Researcher: The target is a lysozyme from Lactococcus, possibly one domain of it: MKVGTKGLNLIKEYEGCRLTAYDIGDGMITIGWGHAESKSSTSLVAGVTTWSQAKADAQLVSDLVSYENAVSGFFTRSFNQSQFDALVSFAYNLGGGVFDKYGWSRTASDSWICSQMILYV

The starting nanobody is: DVQLVESGGGLVQPGGSLRLSCAASESYVSRKMMAWYRQGPGEQRELVAVIRVFGRARYADSVKGRFTISRDNAKNMVYLLMSNLRPEDTAVYYCNRIDGEPWGQGTQVTVSS

The predicted pose of the binder on its target:
């Protein structure tokens, strides 16, 4: 299952987008919707590399694949699109291992999931 | 129109601590990645720390372990706790979104013996 348009817009709302690469000074170079690459292995150059908006958007979709897989690979129950998008946004913000780290059930109920995600808003 | 008000700066001795606050009008903070920047005399504004909506933070290596960014989304506030301050931390400090346009006046931090 993949994140829909509403889920992408929610993730973008929480993230800032910068089309010129920047350096926080933490060993990573960041560009677009928070895409980061290690300075030691990237071709991104802070202050120099620029992306089009279309490139930044495409990179976000690509970066979400591992988080989509984390949600689909952890849960043995199904979700509607809105639920899936919310879970991917949650994993994107907290890390793909979040469900294992906090001991979530693979069949967690809708209400239990909502109660957990509210703790972080 | 969004207004950003930084406060909590001042004169402090090396090794001292300050807590900066950022108040914003409306819900400018509560649903966005936020950052603290600083600008030293004659320098460009640089990122110092960023914090995602759910509280995950990243820090410049020059301040890691000494500075802590935090947020209170209900109050529309962002904070920067600065400890073990050094003269090179002297700057005007600003808060904003990572992609924000309006800037506040900033708050001056001066670290001198």
């Amino acid at each position: 299952m993949k994140v829909g348009t509403k889920g992408l817009n929610l993730i973008k709302e929480y993230e800032g987008c910068r089309l010129t690469a920047y350096d926080i000074g933490d060993g990573m170079i960041t560009i677009g919707w928070g895409h980061a690459e290690s300075k030691s292995s990237t071709s991104l150059v802070a202050g120099v590399t620029t992306w089009s908006q279309a490139k930044a958007d495409a990179q976000l979709v690509s970066d979400l694949v591992s988080y989509e897989n984390a949600v689909s690979g952890f849960f043995t129950r199904s979700f509607n699109q809105s639920q899936f998008d919310a879970l991917v946004s949650f994993a994107y913000n907290l890390g793909g291992g979040v469900f294992d780290k906090y001991g979530w059930s693979r069949t967690a109920s809708d209400s239990w999931i909502c109660s957990q995600m509210i703790l972080y808003v | 129109d969004v207004q950003l008000v930084e406060s909590g700066g001042g004169l402090v001795q090396p090794g001292g601590s300050l807590r900066l606050s950022c108040a914003a009008s409306e819900s400018y903070v509560s649903r966005k990645m936020m950052a603290w920047y600083r600008q030293g005399p004659g320098e460009q504004r640089e990122l110092v720390a960023v914090i995602r909506v759910f509280g995950r933070a990243r820090y410049a290596d020059s301040v890691k372990g000494r500075f802590t960014i935090s947020r209170d989304n209900a109050k529309n506030m962002v904070y920067l706790l600065m400890s073990n301050l050094r003269p090179e931390d002297t700057a005007v400090y600003y808060c904003n979104r990572i992609d924000g346009e309006p800037w506040g006046q900033g708050t001056q931090v001066t670290v001198s013996s």

Modeller: All structures and outcomes here are computed rather than measured, so each verdict on binding reflects a prediction about the interface.

Researcher: With residues numbered sequentially along each chain, what does mutating arginine 56 to alanine in the binder's CDR2 do?

Modeller: Predicted affinity increases, and this becomes the working design. Arg56 only grazes the target's Asn93, Leu94 and Gly95, and alanine stays near the first two. The gains appear elsewhere: binder Arg52 hydrogen-bonds to the target's Tyr92 backbone, Phe54 meets target Tyr14, and Ile98 forms a backbone hydrogen bond to target Arg18. Removing a long, underused side chain may let the loops settle.

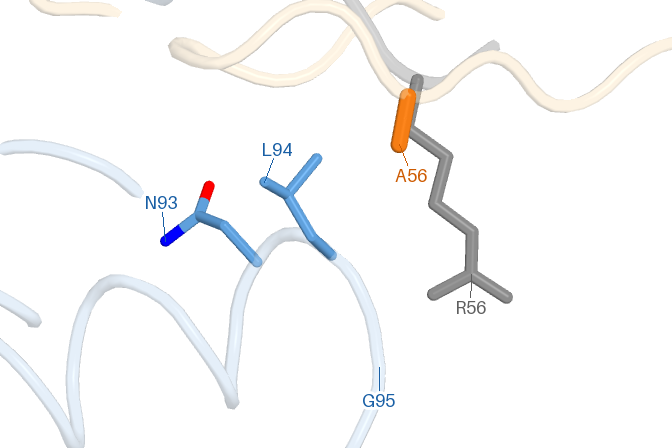
Arginine 56 to alanine near Asn93, Leu94 and Gly95, with the old side chain gray, the new one orange and target residues blue. In every panel, a dashed line is a polar contact in that particular model; the text follows the consensus of the predictions, so the two can differ.

Researcher: What about arginine 31 to lysine in CDR1, together with arginine 58 to tyrosine in CDR2?

Modeller: The pair is computed to be strongly unfavorable and is dropped. Arg31 has a salt bridge to the target's Glu13 and rests against Tyr14. Arg58 lies on target Ile24, pairs with Asp26 and hydrogen-bonds to Thr30. The mutant cannot be placed reliably, and this candidate cannot separate the two mutations.

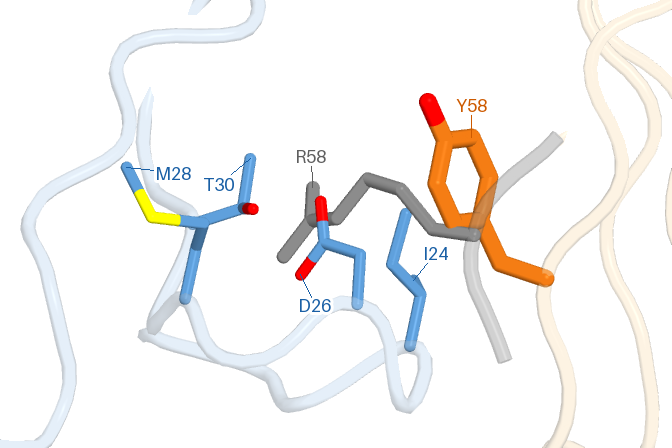
Arginine 58 to tyrosine beside target Ile24, Asp26, Met28 and Thr30.

Researcher: And arginine 31 to glycine alone?

Modeller: Predicted affinity is about level, so the working design stands. Glycine gives up the salt bridge and only skims target Glu13 and Tyr14. The binder's neighboring Lys32 now pairs with Glu13, which may compensate.

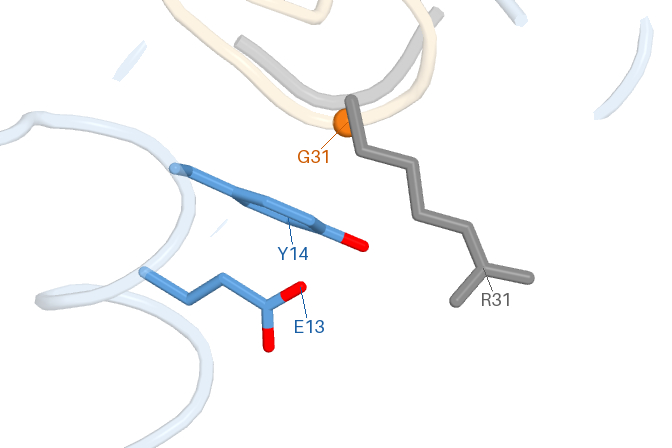
Arginine 31 to glycine near target Glu13 and Tyr14.

Researcher: How does tyrosine 59 to arginine, in CDR2, fare?

Modeller: It is computed to be roughly neutral and is not kept. Both side chains make only glancing contact around the target's Ile24 and Asp26, suggesting a peripheral position. Binder Arg31 loses its salt bridge to target Glu13 without evident cost.

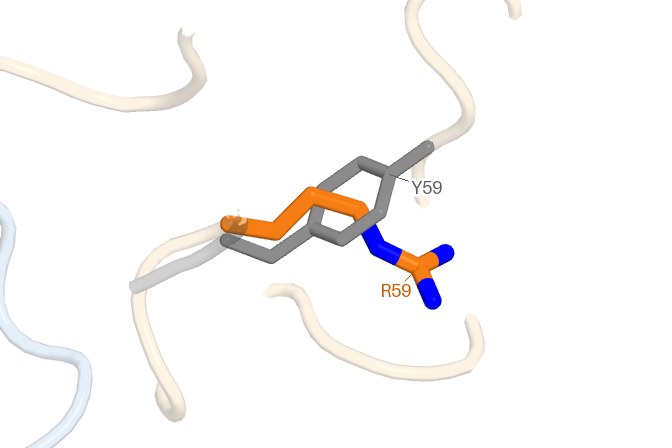
Tyrosine 59 to arginine, with no target residue close enough to be drawn.

Researcher: What happens with arginine 58 to methionine?

Modeller: Predicted affinity decreases sharply, so Arg58 stays. No dependable binding arrangement emerges. Methionine is long enough to cover target Ile24 in principle, but it has no charge for Asp26 and no donor for Thr30, so those polar contacts probably matter.

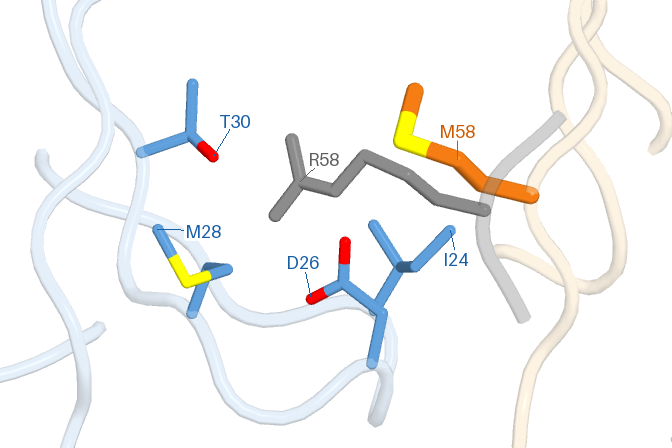
Arginine 58 to methionine beside target Ile24, Asp26, Met28 and Thr30.

Researcher: And aspartate 99 to tyrosine, in CDR3?

Modeller: That is computed to be highly unfavorable and is set aside. Asp99 nestles against the target's Gly16 and hydrogen-bonds to the Cys17 backbone. With tyrosine the binder's placement is uncertain. A large ring may not fit where a short polar group approaches the main chain so closely.

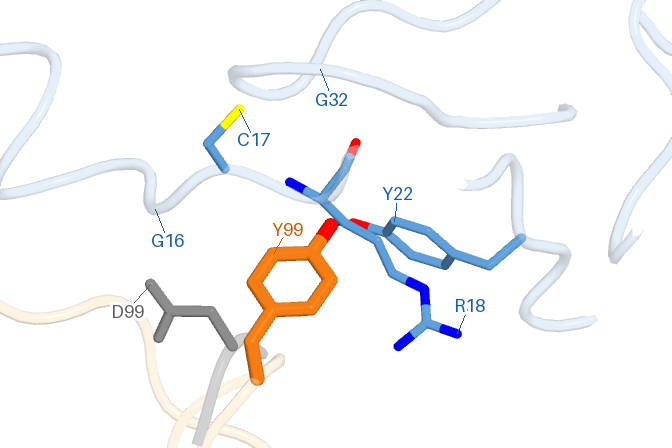
Aspartate 99 to tyrosine near target Gly16, Cys17, Arg18 and Tyr22.

Researcher: What does arginine 58 to isoleucine give?

Modeller: A large decrease in predicted affinity, leaving the working design unchanged. Again there is no trustworthy model of the complex. Isoleucine could offer target Ile24 a hydrophobic partner, but it cannot replace arginine's bonds to Asp26 and Thr30.

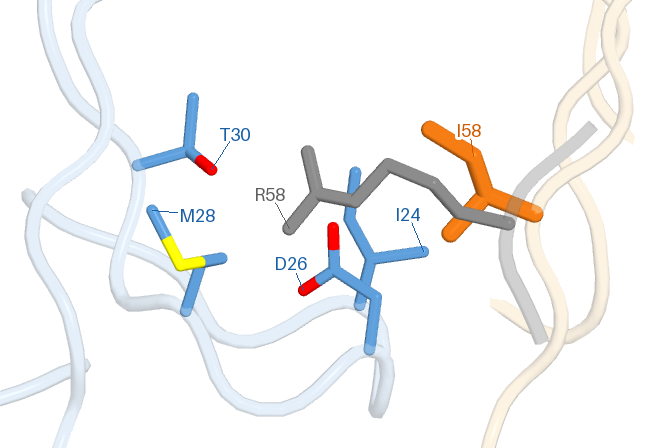
Arginine 58 to isoleucine beside target Ile24, Asp26, Met28 and Thr30.

Researcher: Suppose we combine arginine 31 to tyrosine with arginine 52 to tyrosine, in CDR2?

Modeller: Predicted affinity decreases, and neither is retained. Tyr31 trades the salt bridge to target Glu13, which binder Lys32 takes over, for contact with Val121, while still touching Tyr14. Tyr52 keeps contact with target Asn93 but loses the Glu15 salt bridge and the hydrogen bond to Tyr92. Binder Val53 and Phe54 gain backbone hydrogen bonds to Asn93, apparently not enough. Since position 31 tolerates glycine, position 52 is the likelier cause.

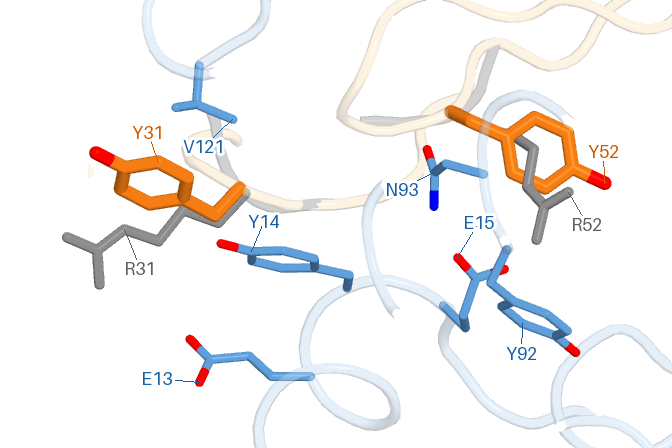
Arginine 31 to tyrosine and arginine 52 to tyrosine, with target Glu13, Tyr14, Glu15, Tyr92, Asn93 and Val121.

Researcher: What about methionine 33 to threonine, in CDR1?

Modeller: The mutation is computed to be favorable and joins the working design. Met33 holds the target's Tyr14 through a backbone-to-backbone hydrogen bond. Threonine keeps it, adds a second bond to that backbone and sits against Glu15, so a small hydroxyl side chain seems well suited here. Elsewhere, binder Lys32 pairs with target Glu13, framework Tyr37 hydrogen-bonds to target Arg18, and Val53 makes a backbone hydrogen bond to target Asn93.

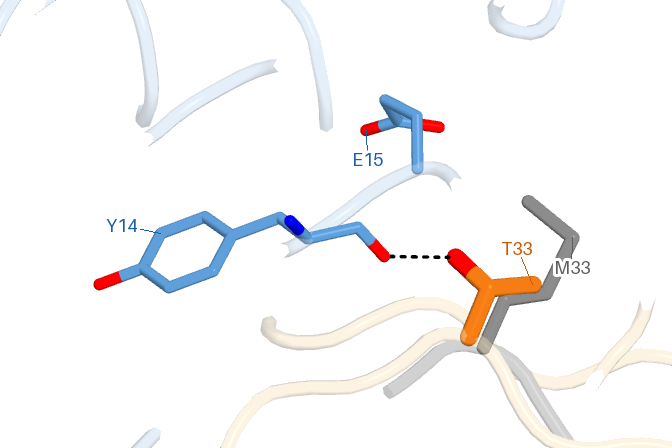
Methionine 33 to threonine beside target Tyr14 and Glu15.

Researcher: And arginine 31 to glycine with phenylalanine 54 to tyrosine, in CDR2?

Modeller: Predicted affinity increases, and both mutations carry forward. Gly31 again relinquishes the salt bridge to target Glu13. Tyr54 keeps phenylalanine's contacts with target Phe90, Asn93, Leu94, Tyr120 and Val121, including the backbone hydrogen bond to Asn93, but leaves Tyr14. Binder Asn73 also loses touch with Val121. These contacts do not explain the gain. Glycine alone is neutral in an earlier design, which hints at tyrosine without establishing it.

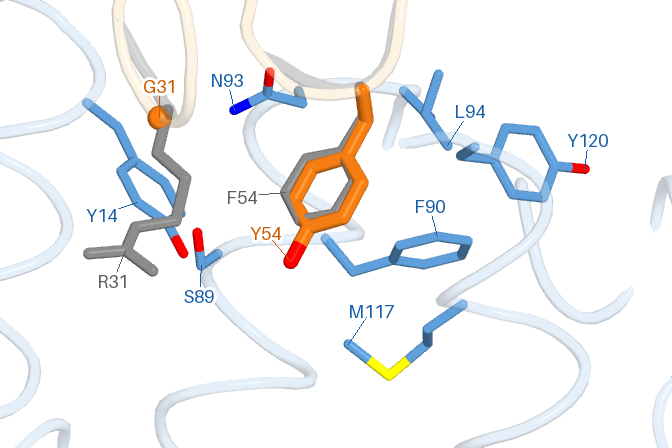
Phenylalanine 54 to tyrosine and arginine 31 to glycine, with target Tyr14, Phe90, Asn93, Leu94 and Tyr120.

Researcher: How about alanine 56 to glycine plus arginine 58 to proline?

Modeller: Together they are computed to be very unfavorable and are discarded. The binder has no convincing position on the target. Ala56 only brushes target Asn93 and Leu94, whereas proline removes the groups that bond to Asp26 and Thr30. Both mutations could also disturb the backbone of CDR2.

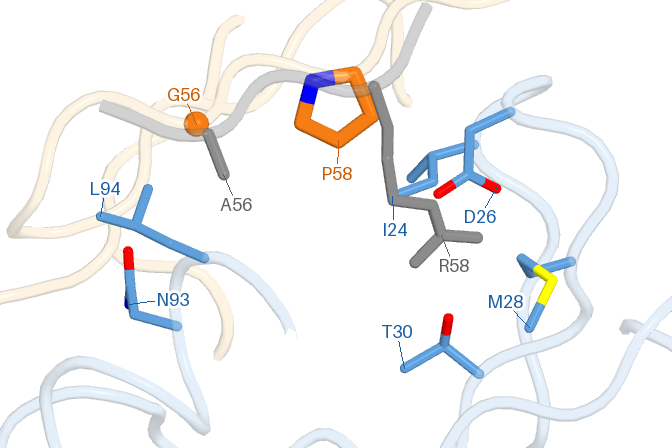
Arginine 58 to proline and alanine 56 to glycine, with target Ile24, Asp26, Thr30, Asn93 and Leu94.

Researcher: And arginine 58 to glycine with isoleucine 98 to aspartate, in CDR3?

Modeller: Predicted affinity decreases steeply, so we keep the working design. No reliable complex is modelled. Glycine has nothing to offer target Ile24, Asp26 or Thr30, and aspartate puts a charge where Ile98 lies against target Gly16 and Tyr22. Losing Arg58 could suffice, so the effect of Asp98 remains unknown.

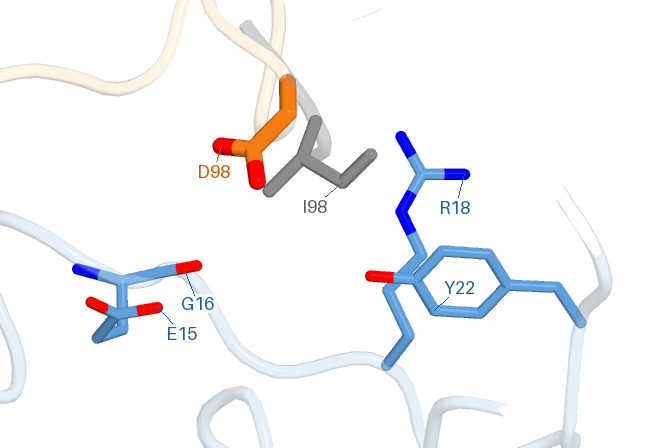
Isoleucine 98 to aspartate near target Glu15, Gly16, Arg18 and Tyr22.

Researcher: What does arginine 52 to tyrosine do by itself?

Modeller: It is computed to be unfavorable, and Arg52 stays. The salt bridge to target Glu15 and the hydrogen bond to Tyr92 disappear, leaving faint contact with Glu15 and Asn93. Binder Tyr54 picks up target Tyr14, Ser89 and Met117, but that apparently cannot offset the lost polar bonds.

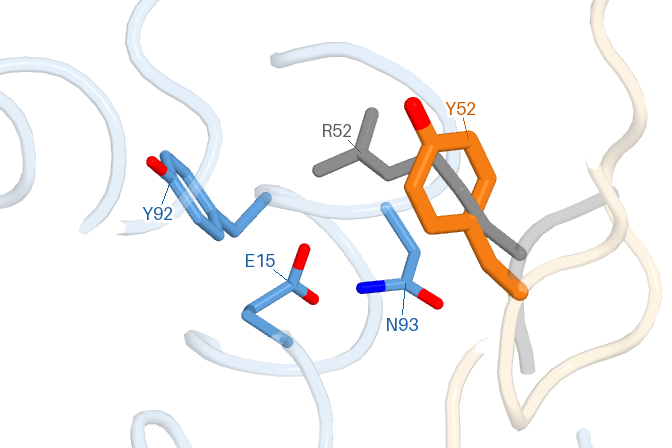
Arginine 52 to tyrosine beside target Glu15, Tyr92 and Asn93.

Researcher: What about arginine 52 to phenylalanine with tyrosine 59 to phenylalanine?

Modeller: Predicted affinity decreases greatly, and the pair is rejected. Phe52 makes neither of arginine's polar bonds, while Phe59 remains at the fringe. Binder Ile98 shifts from target Gly16 and Tyr22 toward Arg18. An uncharged ring beside target Glu15 is a plausible cause, though it is not isolated here.

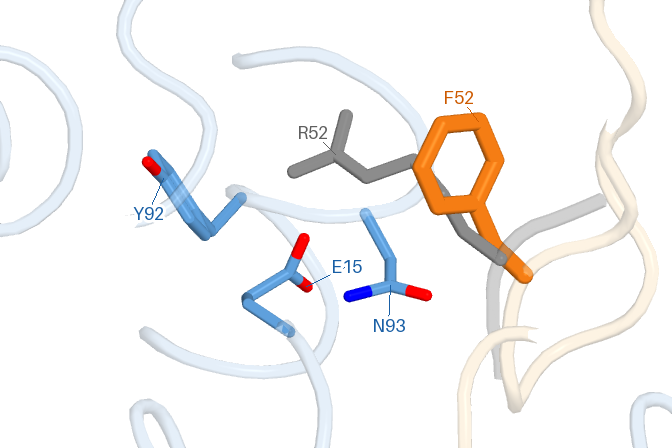
Arginine 52 to phenylalanine beside target Glu15, Tyr92 and Asn93.

Researcher: And lysine 32 to histidine, in CDR1?

Modeller: Predicted affinity hardly changes, so Lys32 remains. Histidine still leans on target Glu13 but forms no salt bridge, and binder Tyr54 regains target Tyr14. With Arg31 already gone, this suggests that pairing a charge with Glu13 is optional.

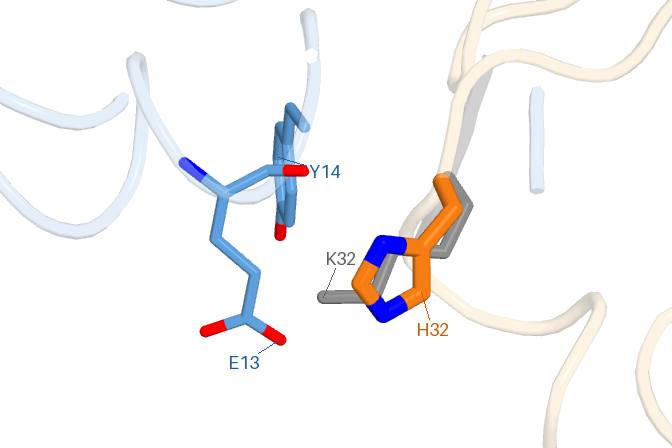
Lysine 32 to histidine near target Glu13 and Tyr14.

Researcher: How does arginine 58 to serine compare?

Modeller: It is computed to be far less favorable and is not adopted. The docking is again uncertain. Serine can hydrogen-bond, but it is uncharged and probably too short to span target Ile24, Asp26 and Thr30.

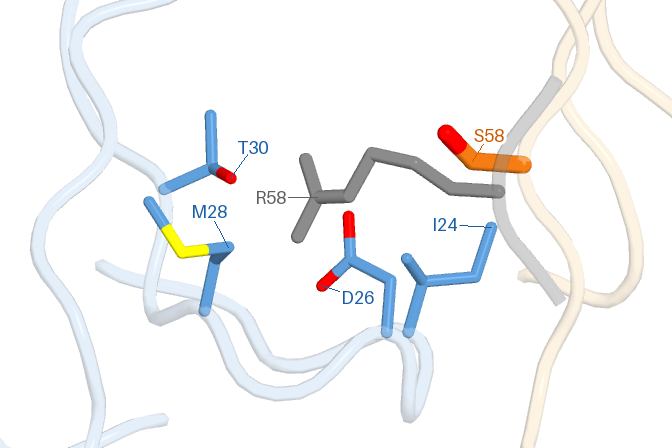
Arginine 58 to serine beside target Ile24, Asp26, Met28 and Thr30.

Researcher: And arginine 52 to isoleucine?

Modeller: Predicted affinity decreases drastically, so the working design holds. The prediction settles on no credible placement. Like the aromatic replacements, isoleucine lacks the positive, hydrogen-donating tip that serves both target Glu15 and the Tyr92 backbone.

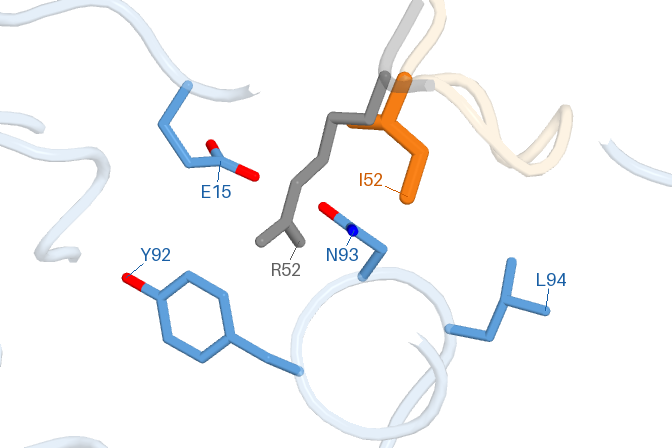
Arginine 52 to isoleucine near target Glu15, Tyr92, Asn93 and Leu94.

Researcher: What happens with threonine 33 to valine?

Modeller: The swap is computed to be strongly unfavorable, and Thr33 stays. Valine has nearly the same shape and keeps the backbone-to-backbone bond with target Tyr14 and the contact with Glu15, but loses the second hydrogen bond. Binder Tyr37 and Tyr54 also lose their bonds to target Arg18 and Asn93, although Lys32 gains one to the Glu13 backbone. The hydroxyl appears important. Methionine lacks it too, but its flexible chain may adapt more easily than a branched one.

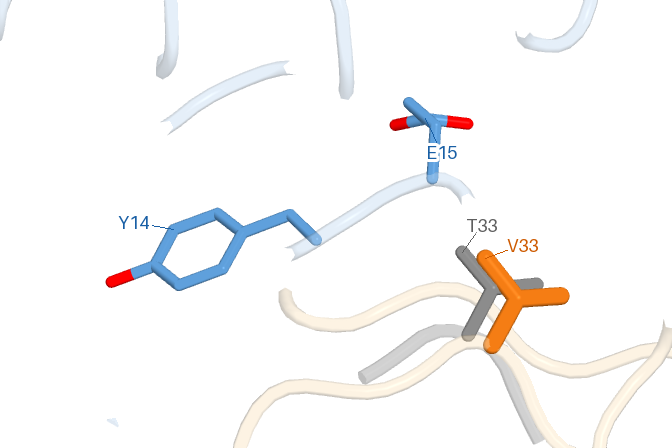
Threonine 33 to valine beside target Tyr14 and Glu15.

Researcher: Which design is best overall, and what does this target want?

Modeller: The best carries arginine 31 to glycine, methionine 33 to threonine, phenylalanine 54 to tyrosine and arginine 56 to alanine. Its predicted affinity is far above the start's, with moderate confidence in the modelled interface. Its sequence is: DVQLVESGGGLVQPGGSLRLSCAASESYVSGKTMAWYRQGPGEQRELVAVIRVYGAARYADSVKGRFTISRDNAKNMVYLLMSNLRPEDTAVYYCNRIDGEPWGQGTQVTVSS

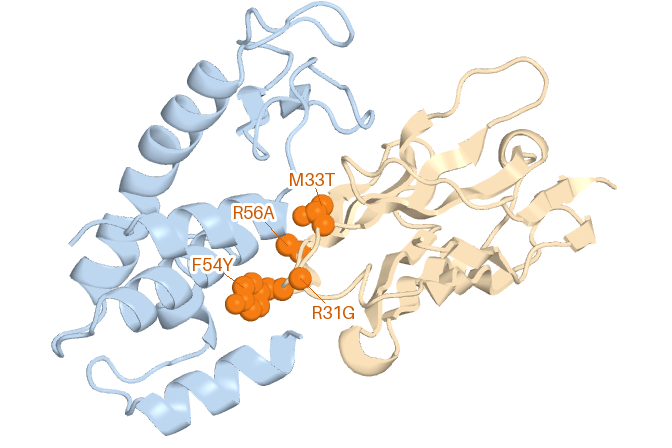
The final complex, with the target pale blue, the binder pale orange and side chains that differ from the start as orange spheres.

The predictions favor two binder arginines: Arg58 against the target's Ile24, Asp26 and Thr30, and Arg52 reaching Glu15 and the Tyr92 backbone. They favor threonine at 33 and aspartate at 99, short polar side chains that meet the target's backbone at Tyr14 and Cys17. An aromatic ring at 54 occupies the patch around target Phe90, Leu94 and Tyr120, and alanine is preferred to arginine at 56. Binder Leu47, Val50 and Ile98 cover target Tyr22 and Ile24, though their individual value is untested. Positions 31, 32 and 59 appear more tolerant. The predictions argue against uncharged replacements at 52 or 58, a bulky ring at 99, and valine at 33.